Biochemist: The site on this HAD family phosphatase from Fretibacterium mixes exposed hydrophobic side chains with charges and loop backbone. How can an 84-residue minibinder cover the greasy parts while satisfying the polar groups it takes out of water?

The target is: MIDAVIFDMDGVMFDTETLNMRAWMEAGTLHGYVVTEEMVHAHIGANVQFTRNLMEKHFGPEFDFDAVRADRIRIAFEDIKENGMPVKPGLVELLDWLRGRGFRTAMATSSERRFVDFYLERSGIRHPFDVIVTGDMVTRSKPEPDIFLKAAEELRTEPVRCMVLEDSYNGIRAARAAGTVPVMIPDLLPPTLEMERLFHVKLDSLKEVAPLIEALNSEGGGAS

The starting binder is: MELEADVNLDERYVNVLAETDDGRLFVFPVSLEEVDGEFEATVNPKISIENGKVFFNGEEVDDEELLDAVADFAIESFEEALAQ

The two are predicted to dock like this:
Amino acid sequence: MIDAVIFDMDGVMFDTETLNMRAWMEAGTLHGYVVTEEMVHAHIGANVQFTRNLMEKHFGPEFDFDAVRADRIRIAFEDIKENGMPVKPGLVELLDWLRGRGFRTAMATSSERRFVDFYLERSGIRHPFDVIVTGDMVTRSKPEPDIFLKAAEELRTEPVRCMVLEDSYNGIRAARAAGTVPVMIPDLLPPTLEMERLFHVKLDSLKEVAPLIEALNSEGGGAS
Amino acid sequence: MELEADVNLDERYVNVLAETDDGRLFVFPVSLEEVDGEFEATVNPKISIENGKVFFNGEEVDDEELLDAVADFAIESFEEALAQ
Repeated sequence: MIDAVIFDMDGVMFDTETLNMRAWMEAGTLHGYVVTEEMVHAHIGANVQFTRNLMEKHFGPEFDFDAVRADRIRIAFEDIKENGMPVKPGLVELLDWLRGRGFRTAMATSSERRFVDFYLERSGIRHPFDVIVTGDMVTRSKPEPDIFLKAAEELRTEPVRCMVLEDSYNGIRAARAAGTVPVMIPDLLPPTLEMERLFHVKLDSLKEVAPLIEALNSEGGGAS
Repeated sequence: MELEADVNLDERYVNVLAETDDGRLFVFPVSLEEVDGEFEATVNPKISIENGKVFFNGEEVDDEELLDAVADFAIESFEEALAQ
């Protein structure tokens, strides 16, 4: 029986992939290079040095990685300021559905509060959560359960009745360790065998969450 | 053949960049699981960049020597990073 939903921010709520994709392609163009979608996908989740090595090998030694990356960052920030923060498909509908049915909602993110506030403002989502837990509110980060336990506590809801929506391996580890119901919605990386042992279910998008909650709560047979 | 690794200790995974002698580039995300005190690697999915084109490998890479080398390198890189 699910009574609350806890959202991770990055990769679940916001379409940062679209922002990064457009920004890399435009930054490449400014410097005379064609950065393709496939090239962006090839370094997703990698550190800066790996990305530098990949791009320098592909584009050659004249490629000024630092200059292109600086423009990518600037372009992404300007894109958010001008065009708003793109949300994942189904997010607004899900939040409306949850509120309309009396579910409690929380955001739990490793990000700082100032970035949370900026993204929410630029997304047009007004005051959508009963609880917001940021990384500075907990002592230990994911994969430790602290952030999800804090969210469940502030929601006044038992962890076993909280569904956690996550896209990351450490997020799923943390949700399982907290005793919540972990639902993996992969963004950029596919689930591993470990993830399959840890998540309750994998979904392809936020659009599938409301039907899942209905099914889970109906299987309880209206016992209470 | 040249291999480079980006180790993510927290997520227990390694990105491996492989450059073959003929200039093909491959990127392999490698997941690690500890079984009986040893790490086992799962190499999946695969992205290849050949002749200025990037290929998402919708078909499995059928180069057993390459896949074994990538898996071994990922395990060694992860263990080395752990020891630091």

Structural biologist: All the structures and outcomes here are computed predictions, with no measurement behind them.

Biochemist: Does a binder with E11→K and I49→T outperform the start?

Structural biologist: No, it is predicted to underperform. A loop charge reverses and strand 4 loses hydrophobic bulk, but neither design docks convincingly, so contacts can't explain it.

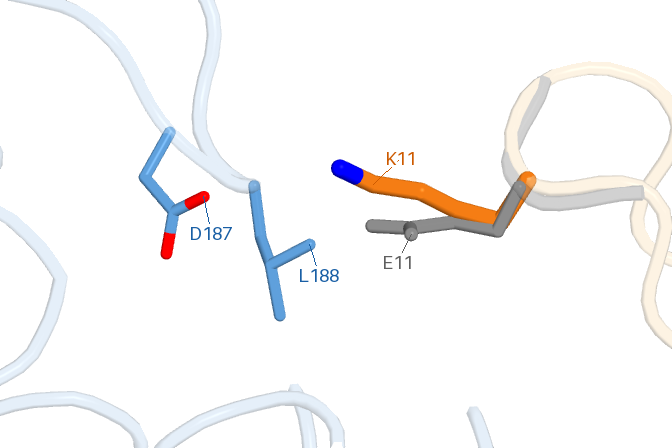
E11→K near target D187 and L188, with the old binder laid onto the new pose; old side chains are gray, new ones orange and target residues blue. Each close-up shows one of several predicted models, with close polar atoms joined by dashes; the description keeps to bonds found in a majority of the models.

Biochemist: Do L17→Q and P45→L improve binding, or are they a liability?

Structural biologist: They're a predicted liability. Strand 2 gains an amide and strand 4 loses a proline, still without a reliable placement.

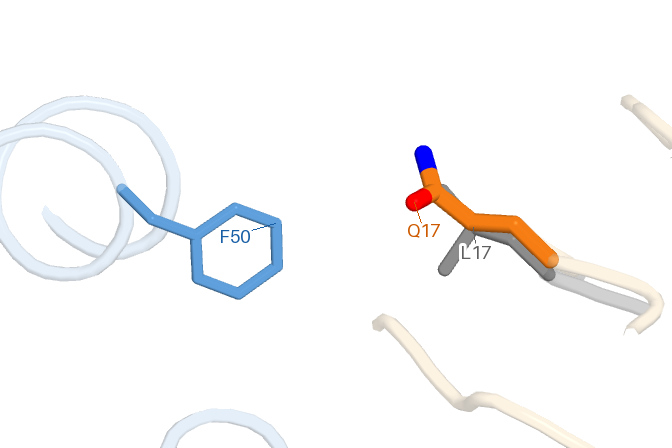
L17→Q near target F50, with the old binder laid onto the new pose.

Biochemist: Do Y13→L and E19→I make it bind better?

Structural biologist: No, modelled binding is worse. Strand 2 trades a phenol and a carboxylate for aliphatic groups, and the binding mode stays unresolved.

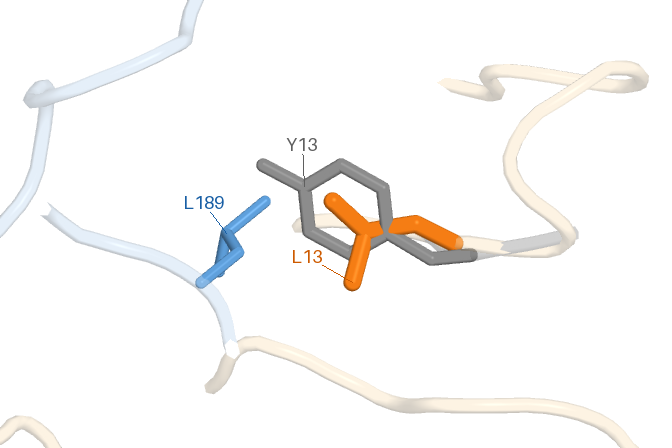
Y13→L near target L189, with the old binder superposed on the new pose.

Biochemist: True or false: E19→K with E33→N would favor binding.

Structural biologist: False; the pair is expected to disfavor it. Strands 2 and 3 each lose an acid, but there are no trustworthy contacts to interpret.

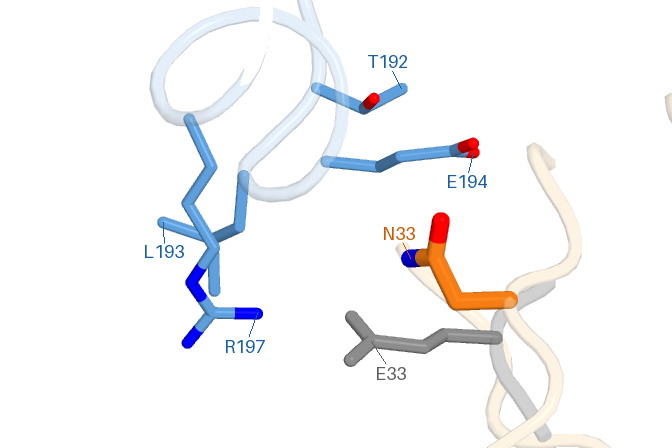
E33→N with target T192, L193, E194 and R197.

Biochemist: Would D6→S with S31→D mature affinity?

Structural biologist: No, predicted affinity erodes. A carboxylate moves from strand 1 to strand 3, and docking remains uncertain. The start is still the running best.

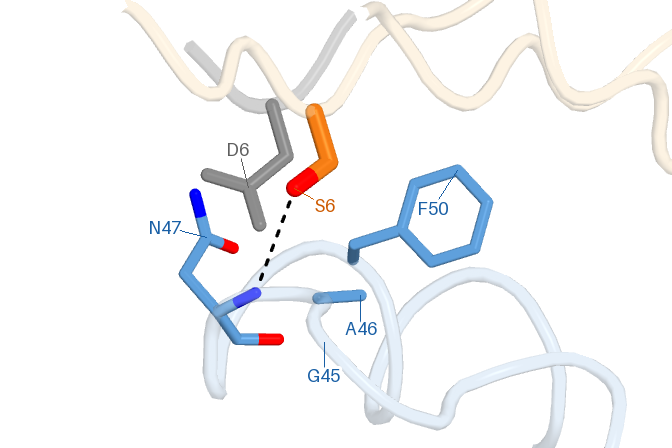
D6→S with target G45, A46, N47 and F50.

Biochemist: Does N15→Y outperform the running best?

Structural biologist: Yes, in the prediction, and it carries forward. The binder now has a defined pose, with this strand 2 tyrosine lying against target G45, A46 and F50 and hydrogen-bonding to the backbone of target I44. A broad ring plausibly covers those small loop residues better than asparagine can.

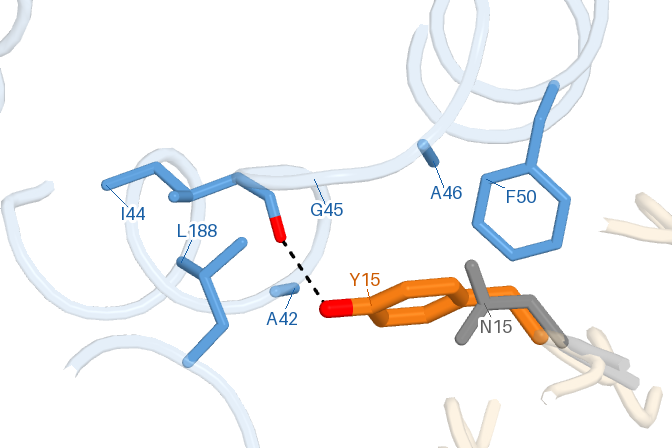
N15→Y with target I44, G45, A46 and F50.

Biochemist: On that background, is D6→S an improvement or a liability?

Structural biologist: Neither; it is computed to be about neutral and isn't kept. Both strand 1 residues hydrogen-bond to target N47 and its backbone and touch target F50, so the charge seems dispensable. Packing shifts from target N47 to A46, and binder Y15 loses its backbone hydrogen bond.

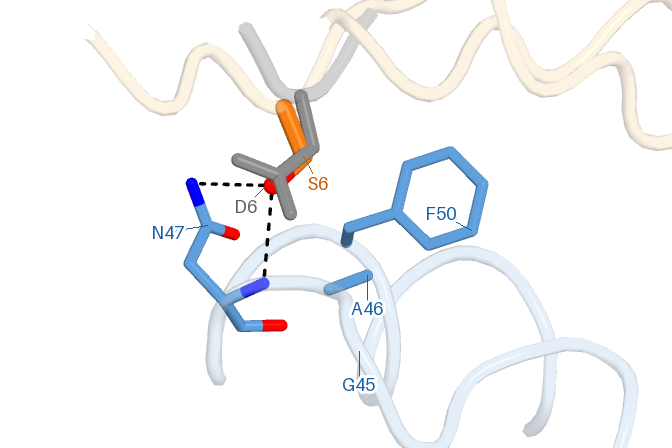
D6→S beside target A46, N47 and F50.

Biochemist: Does V16→F make it bind better?

Structural biologist: No, predicted binding is far worse. The strand 2 valine only grazes target F50, and with phenylalanine the pose becomes unreliable. Strand side chains alternate faces, so this one may point into the binder's core, where a ring could crowd the fold.

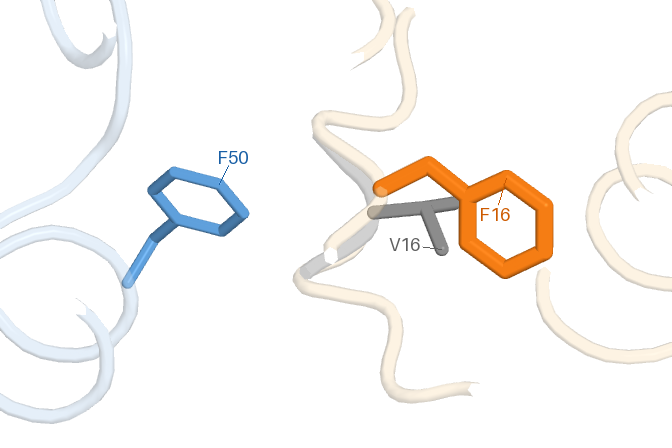
V16→F with target F50.

Biochemist: True or false: E4→P with N44→Q would favor binding.

Structural biologist: False; the prediction strongly disfavors it. Binder E4 hydrogen-bonds to target N53 and binder N44 rests on target P190, whereas the variant has no dependable placement. Proline lacks a backbone NH and may disrupt strand 1, though this step can't separate the edits.

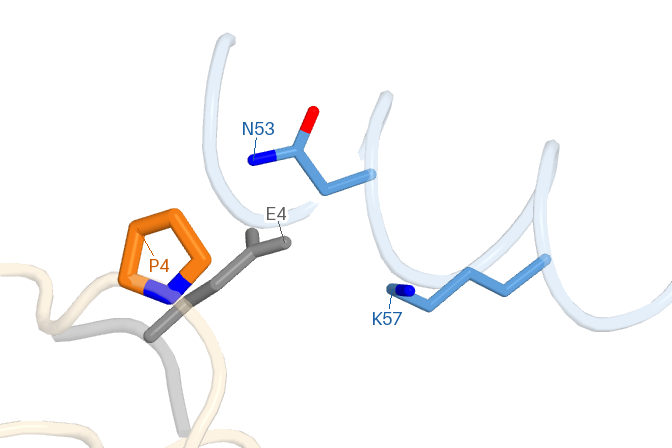
E4→P near target N53 and K57, with the variant laid onto the earlier pose.

Biochemist: Would E4→D with D6→S count as affinity-maturing?

Structural biologist: Yes, predicted affinity matures, and both edits join the running best. Binder D4 keeps the hydrogen bond to target N53 without glutamate's packing, while binder S6 keeps those to target N47. Since D6→S alone is neutral, the gain likely comes from the shorter, less flexible acid or from the pairing.

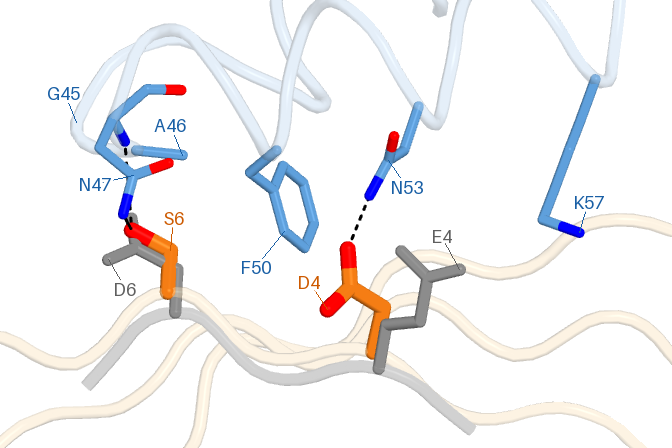
E4→D and D6→S with target A46, N47, F50, N53 and K57.

Biochemist: Does the variant with S6→D and Y15→N outperform that?

Structural biologist: No, it is modelled to underperform. Binder Y15 spans target G45, A46, F50 and L189, while asparagine reaches only F50. Binder N44 also leaves target P190. Binder position 6 keeps its hydrogen bonds, so the missing ring is the likelier cause.

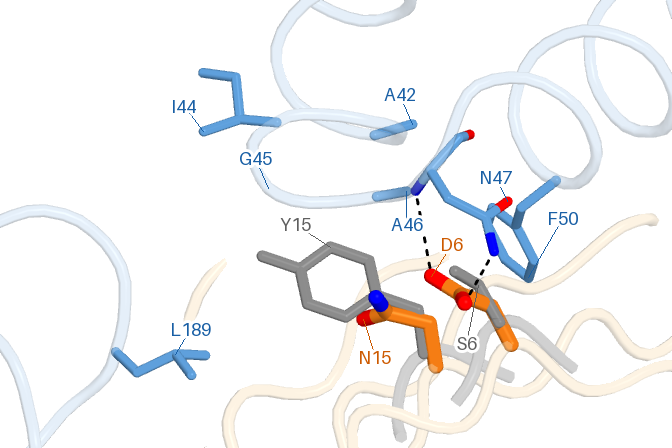
Y15→N and S6→D with target G45, A46, N47, F50 and L189.

Biochemist: Do A5→V and R12→V help, or are they a liability?

Structural biologist: They're a large predicted liability. Binder A5 scarcely meets target F50, while binder R12, on strand 2, forms a salt bridge with target E194 despite lying near target R173. The variant has no settled pose. Losing the bridge could matter, as could added bulk on strand 1.

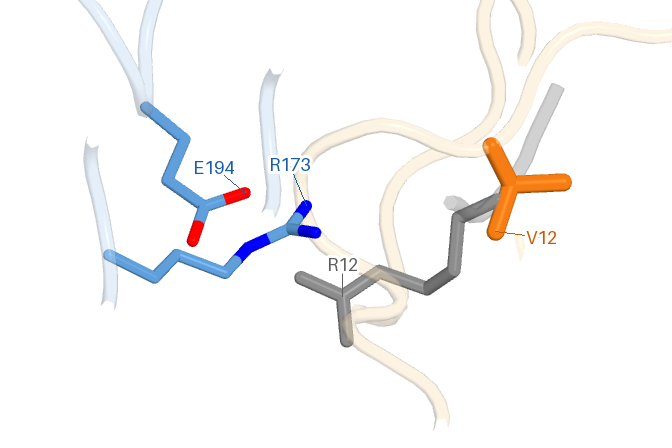
R12→V near target R173 and E194, with the variant laid onto the earlier pose.

Biochemist: Does binding go up with L17→Q and E19→L?

Structural biologist: No, it is predicted to fall sharply. On strand 2, binder L17 nestles among target F50, N53, L54 and K57, and binder E19 pairs with that lysine. The variant no longer docks reliably, perhaps because an amide now faces the greasy patch and a hydrocarbon faces the charge.

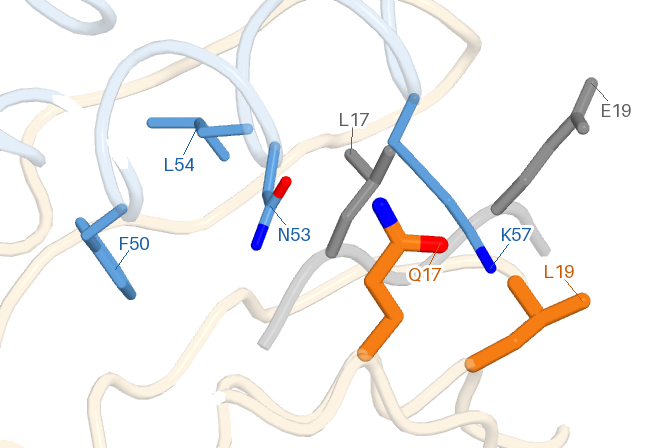
L17→Q and E19→L with target F50, N53, L54 and K57.

Biochemist: True or false: E2→A with D10→P would favor binding.

Structural biologist: False; computed binding weakens. Alanine gives up strand 1's salt bridge to target K57. The backbone hydrogen bond from binder loop position 10 switches from target N170 to R173, and binder N44 loses target P190. Any of these might contribute.

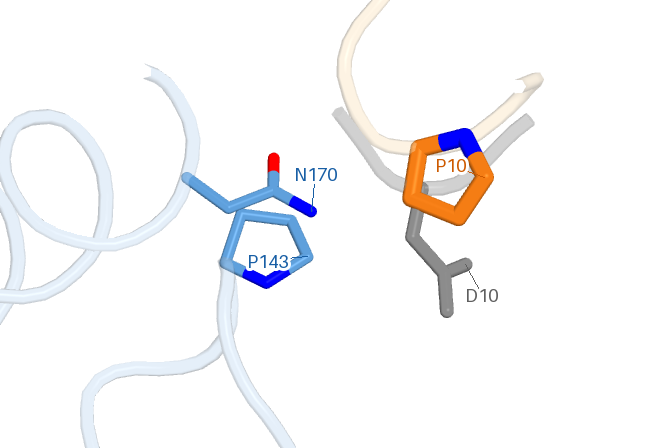
D10→P with target P143 and N170.

Biochemist: Would P29→F with N44→Y mature affinity?

Structural biologist: Yes, predicted affinity rises greatly, making this the running best. On strand 3, proline touches target L189, whereas phenylalanine meets target Y169 and P190. On strand 4, the contact at position 44 moves from target P190 to T192. Binder S31, K46 and I47 also gain contact with target T192, A42 and E38, respectively, while binder L25 leaves target H58. The rings seem to seat more of the sheet against the target, but neither can be credited alone.

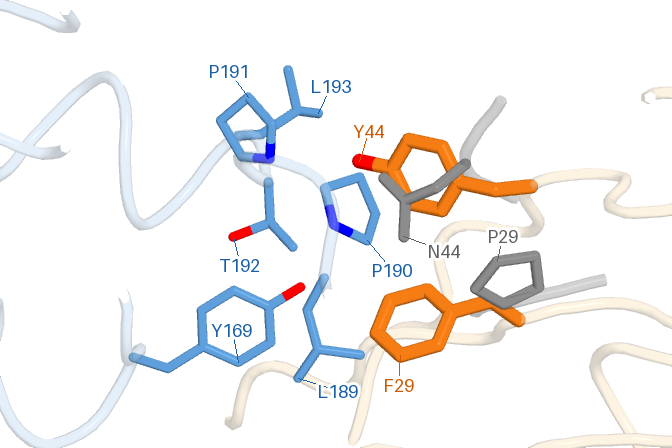
P29→F and N44→Y with target Y169, L189, P190 and T192.

Biochemist: Does R12→E with Y13→Q outperform the running best?

Structural biologist: No, it is predicted to underperform by a wide margin. Binder E12 bridges to target R173 but sits near target E194, exchanging one repulsion for another. Binder Y13 hydrogen-bonds to the backbone of target G45 and lies against target Y169 and L189; glutamine keeps only Y169. Binder Y44 gains target P190, but binder E11 and Y15 lose packing against target Y169 and A42, respectively. Losing the tyrosine may be the greater cost, though it isn't isolated.

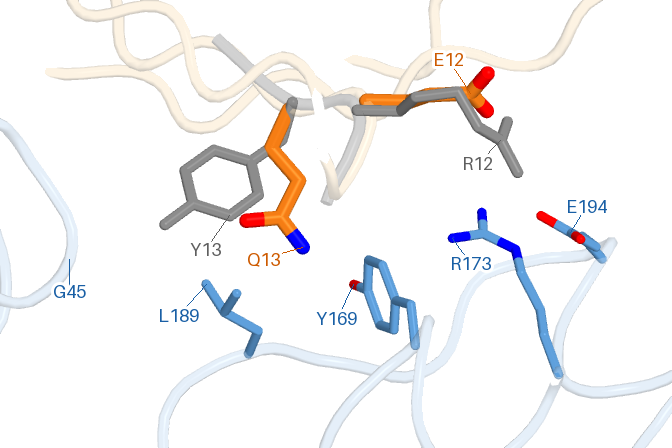
R12→E and Y13→Q with target G45, Y169, R173, L189 and E194.

Biochemist: Does A5→L improve binding, or is it a liability?

Structural biologist: It's a predicted liability. Either strand 1 side chain merely brushes target F50, and binder Y15 loses contact with target A42. The local contacts don't explain it; extra bulk may shift the sheet.

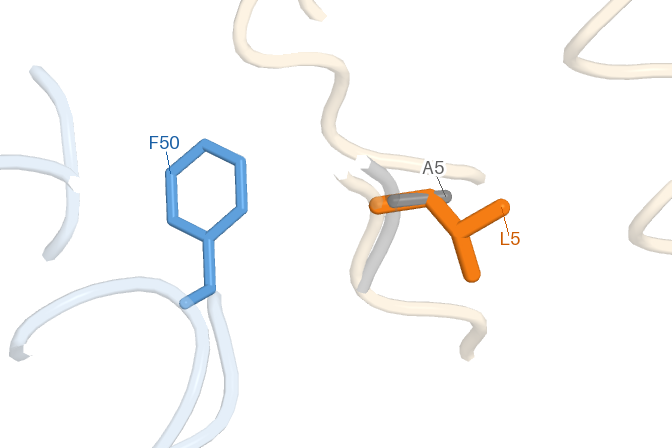
A5→L with target F50.

Biochemist: Which design is best overall?

Structural biologist: The one carrying E4→D, D6→S, N15→Y, P29→F and N44→Y. It has a confidently modelled interface and is predicted to bind far better than the start.

Its sequence is: MELDASVNLDERYVYVLAETDDGRLFVFFVSLEEVDGEFEATVYPKISIENGKVFFNGEEVDDEELLDAVADFAIESFEEALAQ

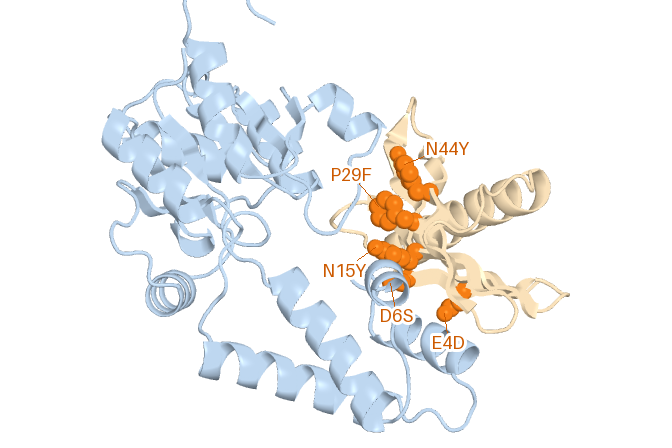
The final complex, with the target pale blue, the binder pale orange and side chains that differ from the start as orange spheres.

Biochemist: So what does this target want from a binder?

Structural biologist: The predictions favor a sheet with an aromatic and aliphatic middle. The clearest case is binder Y15 over target G45, A46 and F50. Paired edits support binder Y13 and F29 at target Y169, binder Y44 at target T192, and binder L17 at target F50 and L54.

Around that, they favor polar partners: binder D4 for target N53, a small hydrogen-bonding residue at position 6 for target N47, acids at 2 and 19 for target K57, and arginine at 12 for target E194, again mostly on paired evidence. They disfavor extra bulk at binder positions 5 and 16, amides replacing the hydrophobic residues at 13, 15 and 17, and, less certainly, proline at 4 or 10.